Side-chain changes in a minibinder against a Shewanella YfaZ family protein

The target is a YfaZ family protein from Shewanella, and the sequence may cover only one domain of it.

Target sequence: MKTKLALLLLASLSLTAQASNLNLGINDDVISTDLQMELNPSANLVMGYLYSNDEGHMVSAAAHMTHDAGVHHFEVGPKFSHYWAKNSSNGSVVAIGGRYSLDLGSNIALKTSAYYAPSVLSFGSVDGQYELDGKIQFQVNPSLGLFAGYRNIRLQYDNSRDNTFDSGFYIGASANF

Starting binder: HHMSLSEILRMFFSEMMGMLQGKLEEKKGKGELKKAKELEAIMAMLRALLKEFMKHKKEKEAQ

A model of the two together, with the target as the first chain:
């Protein structure tokens, strides 16, 4: 079952849709990327990959329902993630959460996200997961944005401490195509 | 491979529900009935969410 979901994620990366957005983030330990595909004006699909030299790598797939209200943009949905951790056991989660974007004017937006996976939605040795992310994005033109942010990703285990899979500042670029 | 985004969305939910069903059977087999109930509720919510995804798609395509 997990192998089929991983294959689905890989197959989705080969199917580029119109109205797509690609984000690339880096710091001295981490390379992250995600691809957002618009299903329709009120729904999207997001595929992600993160490599950490210290902690390992992760792939993810999320589906969101979206809503716009003036300067506010809301997204809510499930996010599946699979972790290959260097310093702990591998595992998968189905988290529930969302993303929020605030248009600050002057081509600047605040973008945040939060997802939580309780024990019953956790697989392998993982017994829970949460992630928090916040960034400021400056839109250079309609196709290109630049951002800086902070991300925290934690894996919870039944009989041990949380494993902080990622915690740090990052910078990056966003491309619409 | 010629899969539409809606087919990918359906496969995504189908695979998630399959994984959760296996976990539900495990919790019931171990007698963890409180956690099984919690998982059933989450699975029902995810099923309802898929219906909303498909409803919004049909609505937009009709316009």
């Amino acid at each position: 079952m997990k192998t089929k979901l991983a294959l689905l994620l890989l197959a989705s990366l080969s199917l580029t849709a119109q109205a797509s957005n690609l984000n690339l983030g880096i710091n001295d330990d981490v390379i992250s990327t995600d691809l957002q595909m618009e299903l329709n004006p009120s729904a999207n699909l997001v595929m992600g990959y993160l490599y950490s030299n210290d902690e390992g790598h992760m792939v993810s797939a999320a589906a969101h329902m979206t809503h716009d209200a003036g300067v506010h943009h809301f997204e809510v949905g499930p996010k599946f993630s699979h972790y290959w951790a260097k310093n702990s056991s591998n595992g998968s989660v189905v988290a529930i959460g969302g993303r929020y974007s605030l248009d600050l004017g002057s081509n600047i937006a605040l973008k945040t996200s939060a997802y939580y996976a309780p024990s019953v939605l956790s697989f392998g040795s993982v017994d829970g997961q949460y992630e928090l992310d916040g960034k400021i994005q400056f839109q250079v033109n309609p196709s290109l944005g630049l951002f800086a942010g902070y991300r925290n990703i934690r894996l919870q285990y039944d009989n041990s401490r949380d494993n902080t899979f990622d915690s740090g500042f990052y910078i990056g670029a966003s491309a619409n195509f | 491979h010629h899969m539409s985004l809606s087919e990918i969305l359906r496969m995504f939910f189908s695979e998630m529900m399959g994984m959760l069903q296996g976990k539900l059977e495990e919790k019931k087999g171990k007698g963890e009935l409180k956690k099984a109930k919690e998982l059933e509720a989450i699975m029902a919510m995810l099923r309802a969410l898929l219906k909303e995804f498909m409803k919004h798609k049909k609505e937009k395509e009709a316009q």

All structures and binding outcomes here are computed predictions, not measurements.

The first trial changes the binder's second helix with Leu49Trp, which ranks better than the starting design. Leucine rests on target Met65 and Pro78. Tryptophan keeps both, spreads onto target Ala63, His64 and Gly77, and forms a hydrogen bond to the backbone of target Val76. A broad ring with a hydrogen-bond donor probably suits this strand surface, even though binder Phe12 and Phe13 give up some packing. Trp49 enters the baseline, the best design so far.

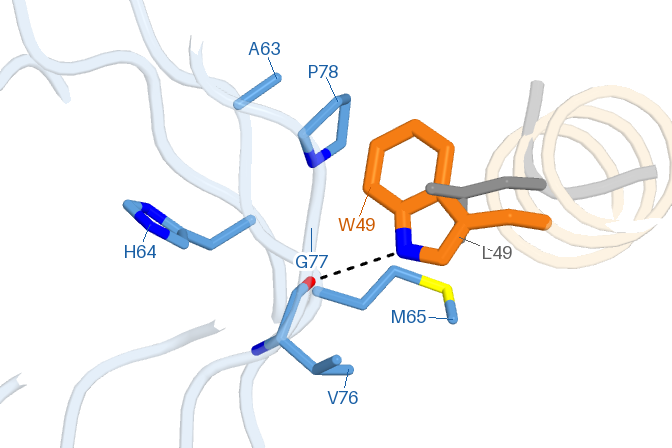
Leu49Trp, with the old side chain in gray, the new one in orange, and target Ala63, His64, Met65, Val76, Gly77 and Pro78 in blue. Only one of the repeated predictions is pictured each time, with dashes for its possible hydrogen bonds; the text counts only contacts that most of the models share.

Trial 2 pairs Met19Ile in the first helix with Leu39Lys in the second, and ranks far worse. In the baseline, Met19 lies against target Phe80 and Phe123, and binder Leu39 against target Val120. The variant cannot be placed reliably, so its contacts are unknown. Branched isoleucine may fit the aromatic rings less well than flexible methionine, or lysine may bring charge to a nonpolar spot. Neither change is kept.

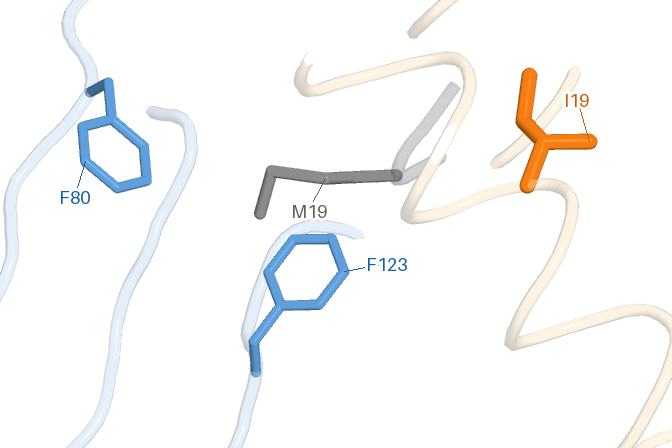
Met19Ile beside target Phe80 and Phe123, with the variant laid onto the earlier design's pose.

Trial 3 combines Phe12Ala in the first helix with Lys60Ala in the second, and is computed to be favorable. Phe12 sits on target Ala61 and Phe80, whereas alanine only brushes Leu5 and Leu8 of the target's helix. Lys60 grazes target Pro41, while Ala60 settles against target Asn40. Binder Met16 loses its contact with target Pro78. Less bulk may let the binder seat more comfortably, but neither change can be credited alone. Both join the baseline.

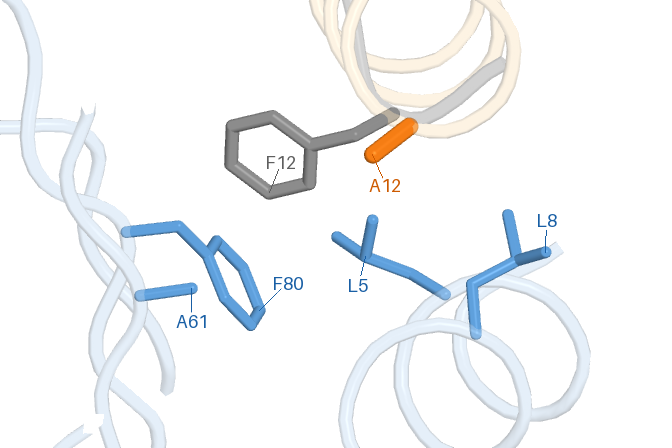
Phe12Ala among target Leu5, Leu8, Ala61 and Phe80.

Trp49Val, in trial 4, is computed to be strongly unfavorable. Tryptophan spans target Ala63 to Met65 as well as Gly77 and Pro78, and with valine no dependable arrangement of the complex emerges. The short side chain presumably cannot cover that surface, and it has no donor for the backbone of target Val76. Trp49 stays.

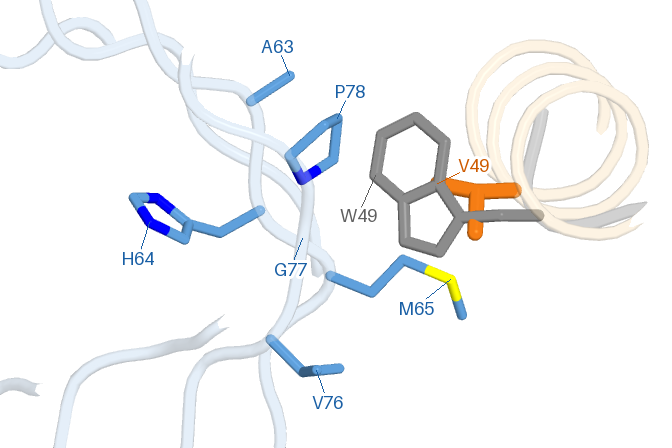
Trp49Val against target Ala63 to Met65 and Val76 to Pro78.

In trial 5, Gly18Phe and Trp49Met together rank worse than the baseline. Position 18, in the binder's first helix, makes no lasting contact with either residue in place. Met49 reaches target Met65 and Gly77 but lets go of Ala63, His64, Pro78 and the Val76 hydrogen bond. That smaller footprint is the likelier cause, although an effect of Phe18 cannot be excluded. The pair is dropped.

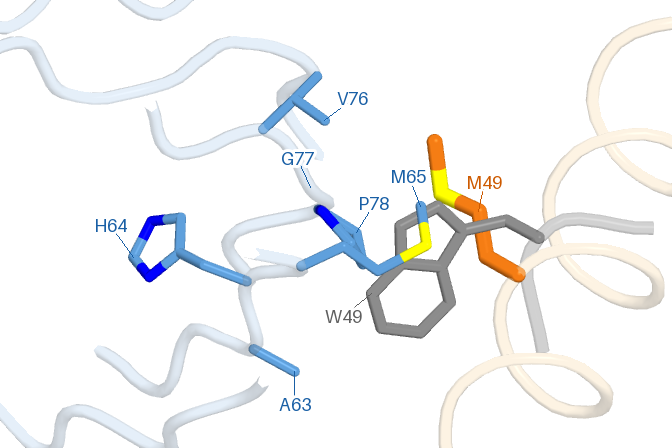
Trp49Met with target Ala63, His64, Met65, Val76, Gly77 and Pro78.

Trial 6 makes Leu39Ser and Trp49Tyr, and the result ranks far worse. Its position on the target is too uncertain to assign contacts. Serine removes the nonpolar side chain that meets target Val120, while tyrosine puts a smaller ring where tryptophan covers target Met65 and Pro78. Tyrosine is still aromatic and can donate a hydrogen bond, so serine is the sharper chemical departure, but this trial does not separate them. The baseline stands.

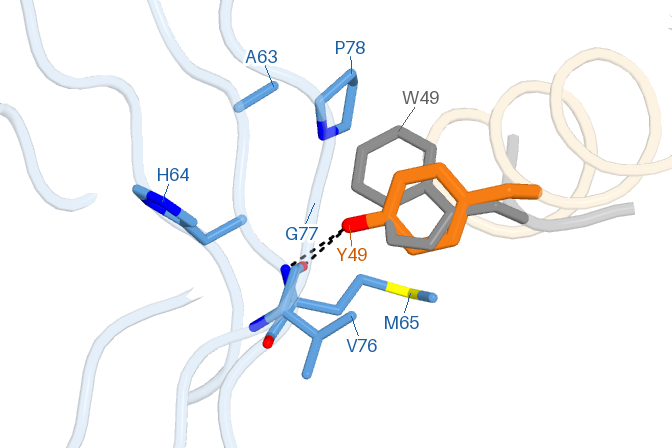
Trp49Tyr shown with target Ala63 to Met65 and Val76 to Pro78.

Met19Tyr, the change in trial 7, is computed to be unfavorable by a wide margin. In the current baseline, Met19 touches target Lys2 and Phe123, and the tyrosine variant has no trustworthy placement. Methionine can bend to fit between the target's helix and loop, where a rigid ring with a polar tip may not. Met19 is retained.

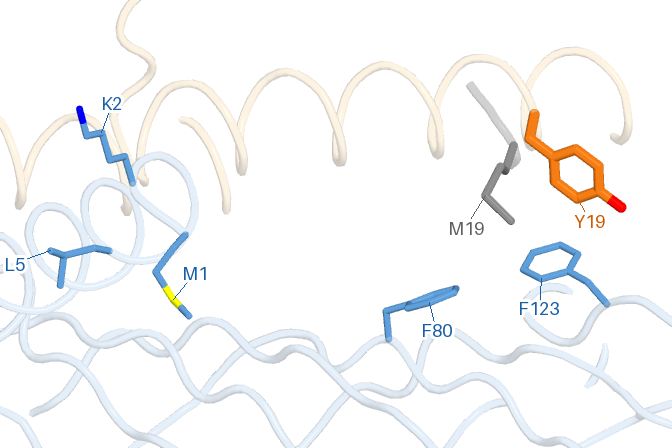
Met19Tyr near target Met1, Lys2, Leu5, Phe80 and Phe123.

Trial 8 puts Leu46Pro into the second helix and ranks far worse. Leucine contacts target Pro78 and Ile96, while the proline variant yields no reliable complex. Proline lacks the backbone NH that a helix needs, so it probably distorts the segment carrying binder Trp49 as well as removing leucine's packing. The change is discarded.

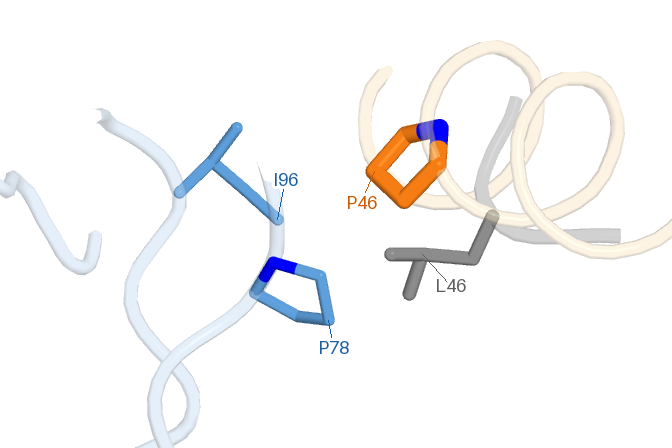
Leu46Pro beside target Pro78 and Ile96, with the variant overlaid on the earlier design's pose.

With Leu20Met in the first helix and Ile42Val in the second, trial 9 is computed to be strongly unfavorable. Leu20 lies on target Leu121 and Phe123, and methionine keeps Leu121 but trades Phe123 for Val94. Val42 still meets target Leu121, as isoleucine does, and binder Lys23 gains a hydrogen bond to the backbone of target Ser119. Looser packing around this loop may contribute, but such modest shifts do not explain so large a drop. Both changes are left behind.

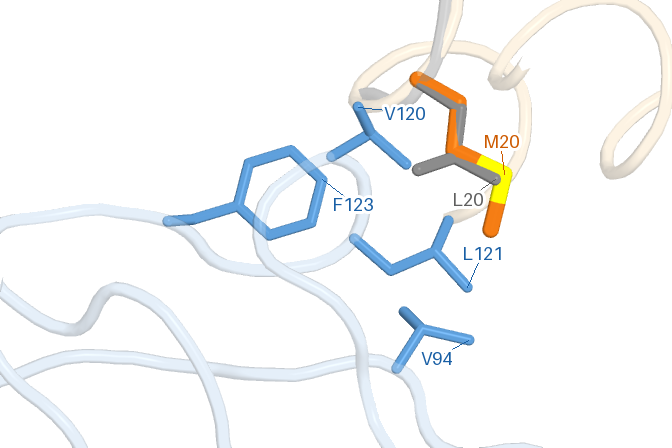
Leu20Met among target Val94, Val120, Leu121 and Phe123.

Trial 10, Glu38Ala in the second helix, ranks worse. Glutamate leans on target Val120, whereas alanine makes no consistent contact. The longer side chain probably helps cover the valine, and a new contact between binder Leu9 and target Leu45 does not appear to compensate. The binder keeps Glu38.

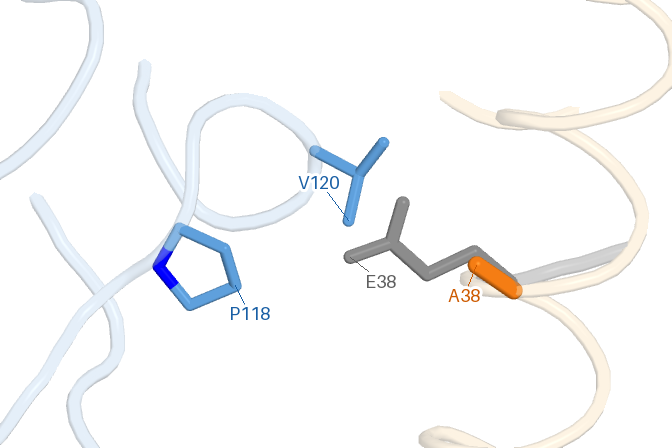
Glu38Ala next to target Pro118 and Val120.

Glu15Met and Glu38Met come together in trial 11 and are computed to be unfavorable. Glu15, in the first helix, lightly touches target Met1, Lys4 and Leu5, and methionine there holds no regular contact. Met38 still covers target Val120. Removing negative charge near target Lys4 may cost some attraction, though the effects of the two changes cannot be told apart. Both glutamates remain.

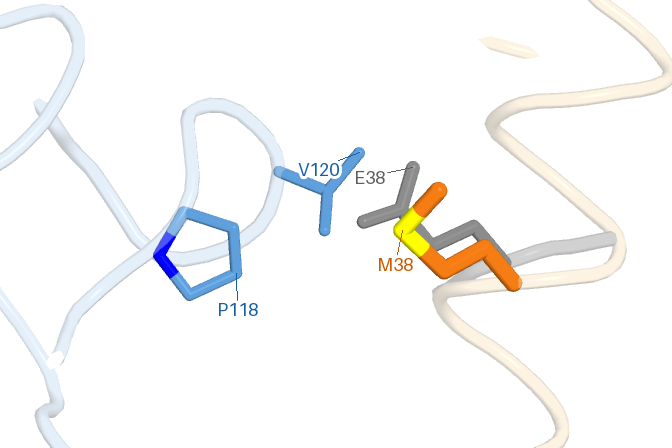
Glu38Met next to target Pro118 and Val120.

Trial 12 introduces Lys57Val toward the end of the second helix, and it ranks far better. Lysine only skims target Asn40, and valine only skims target Leu39, so local contacts hardly account for the gain. Elsewhere, binder Leu9 picks up target Leu45 and binder Ala12 closes on target Leu8 and Leu9, while binder Leu5 leaves target Leu39. A compact, uncharged residue may allow the whole binder to settle differently. Val57 is carried into the baseline.

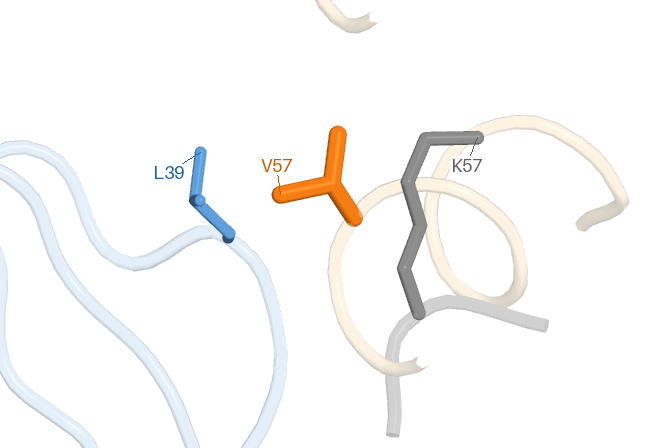
Lys57Val near target Leu39, with the old binder laid onto the new pose.

Phe53Tyr, in trial 13, ranks about level with the baseline. From the second helix, Phe53 contacts target Leu39, Ala43, Ala63, His64 and Met65. Tyrosine keeps all of these except Leu39 and adds a hydrogen bond to the backbone of target Asn44. The shared ring seems to be what matters, with the new bond perhaps just repaying the cost of taking a hydroxyl out of water. Phe53 stays.

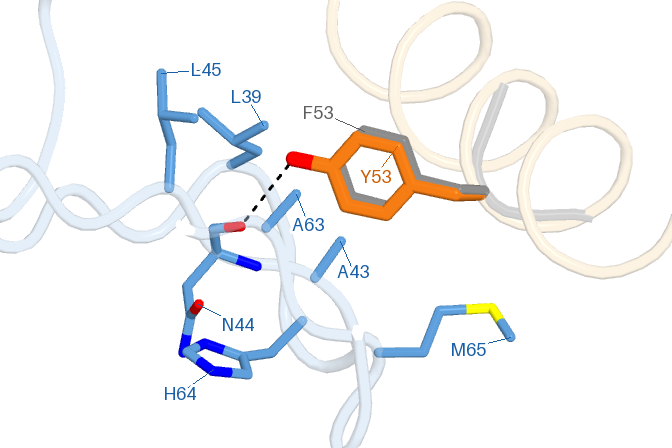
Phe53Tyr among target Leu39, Ala43 to Leu45, and Ala63 to Met65.

Trial 14 joins Leu39Val with Ala60Trp and is computed to be roughly neutral. Valine preserves the contact with target Val120. Ala60 now rests on target Leu39, and tryptophan extends from there to target Gln18 and Met37. Binder Leu5 and Ile8, however, lose packing against the target's helix, which may offset the added coverage. Neither change is adopted.

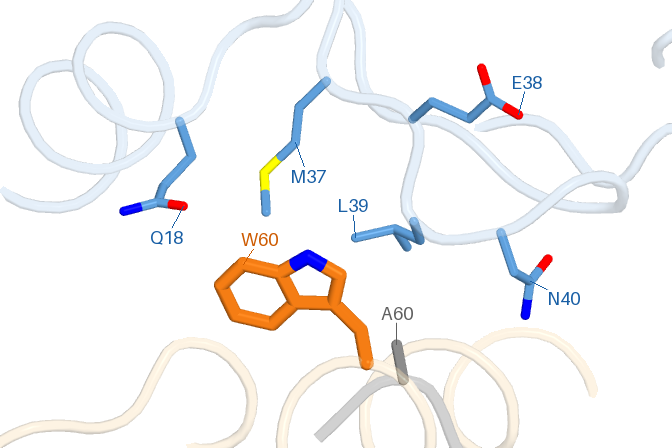
Ala60Trp with target Gln18 and Met37 to Asn40.

In trial 15, Phe53Ile ranks far worse. Isoleucine holds on to target Ala43 and Met65 but no longer reaches target Leu39, Ala63 or His64, and the binder's first helix loses some contact with the target's helix. Since tyrosine is tolerated here, the site appears to need the reach and flat face of an aromatic ring, beyond hydrophobicity alone. The baseline keeps phenylalanine.

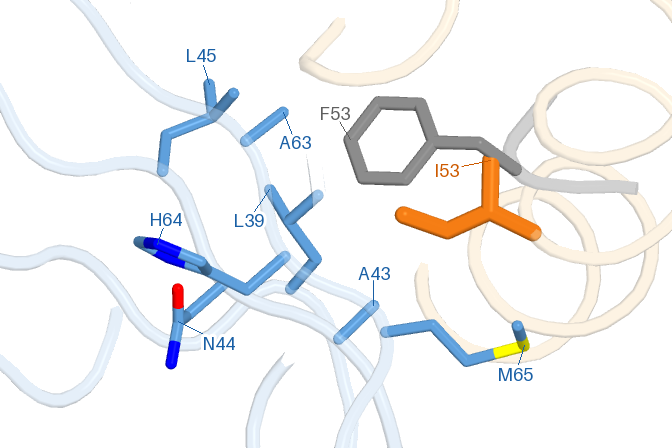
Phe53Ile among target Leu39, Ala43 to Leu45, and Ala63 to Met65.

Trial 16, Glu15Pro with Lys35Glu, is computed to be unfavorable. Glu15 now lies against target Lys4 and Leu5, and proline maintains neither contact. Position 35, in the binder's second helix, touches target Val120 with either charge. Lost packing and strain in the first helix make proline a plausible cause, but the charge reversal may also count. Both changes are set aside.

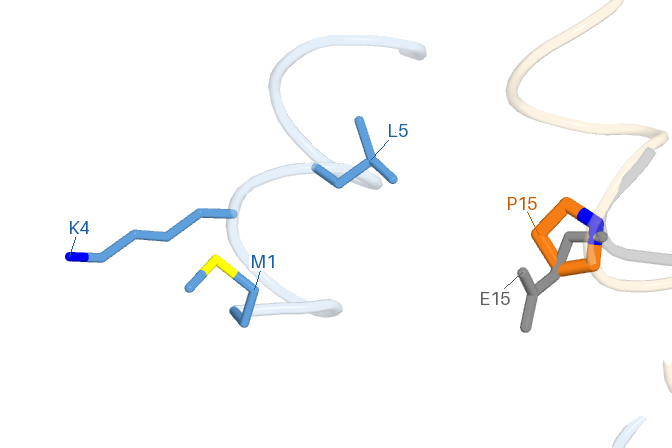
Glu15Pro beside target Met1, Lys4 and Leu5.

Leu39Phe, in trial 17, ranks far worse than the baseline. Leucine meets target Val120, and phenylalanine adds target Leu121. At the same time, binder Lys35 and Glu38 come away from target Val120, and binder Leu46 from target Ile96. The larger ring probably props this part of the second helix off the surface. The binder retains Leu39.

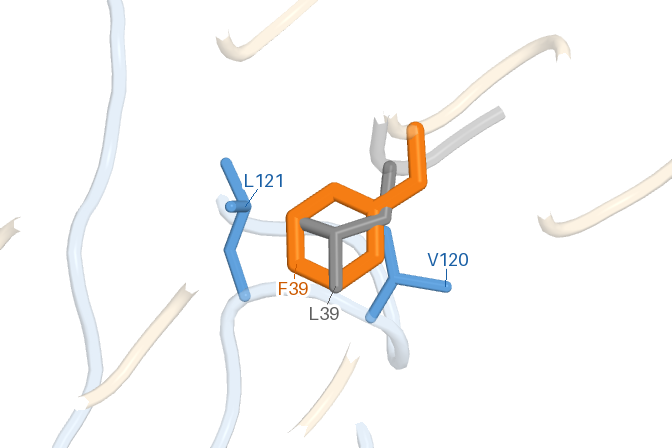
Leu39Phe against target Val120 and Leu121.

Trial 18 combines Leu39Val with Trp49Tyr and ranks about the same as the baseline. Valine again keeps target Val120 covered. Tyrosine gives up tryptophan's packing on target Ala63 and His64, but still lies over Met65 and Val76 to Pro78, and it hydrogen-bonds to the target backbone at Ala63, Met65 and Val76. This suggests that serine was the liability in trial 6, although that variant also lacked Val57. The baseline is unchanged.

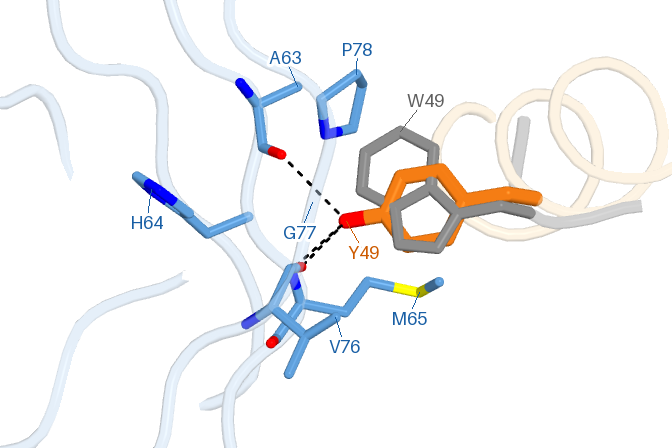
Trp49Tyr with target Ala63, His64, Met65, Val76, Gly77 and Pro78.

The best design overall comes from trial 12 and carries Phe12Ala, Leu49Trp, Lys57Val and Lys60Ala. It ranks far better than the start, and its interface is predicted with confidence.

Final binder: HHMSLSEILRMAFSEMMGMLQGKLEEKKGKGELKKAKELEAIMAMLRAWLKEFMKHVKEAEAQ

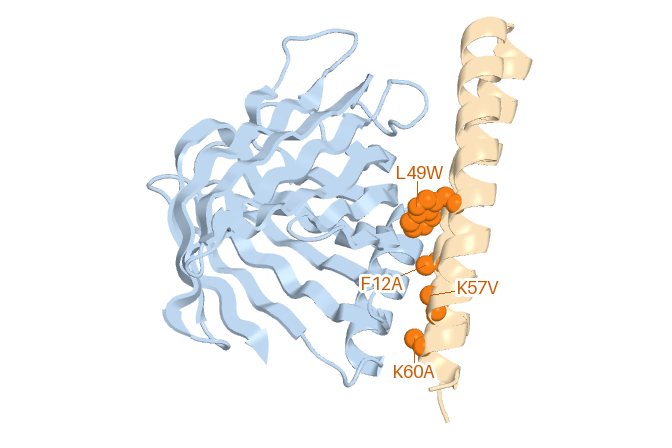
The whole final complex, with the target in pale blue, the binder in pale orange, and side chains that differ from the start as orange spheres.

Against this target, the predictions favor aromatic residues at binder positions 49 and 53, over the strands around target Met65. Position 49 suits a ring that can also hydrogen-bond to the target backbone: tryptophan, or tyrosine in the company of Val39 and Val57. Position 53 takes phenylalanine or tyrosine. Variants with aliphatic residues at either site rank worse.

Along the target's Val120 to Phe123 loop, the predictions favor keeping binder Met19, Leu20, Glu38 and Ile42, with leucine or valine at position 39, though Leu20 and Ile42 were only changed together. Binder Leu46 covers target Ile96, and binder Ile8 and Glu15 lie along the target's helix. Valine is strongly preferred to lysine at binder position 57, and alanines at 12 and 60 are favored as a pair.

The changes to avoid in the binder are tyrosine at 19, phenylalanine at 39, proline within the helices and, on the weaker evidence of paired changes, polar residues at 39. An added contact or hydrogen bond does not by itself improve predicted binding, so each change is best judged along with what the rest of the binder gains or loses.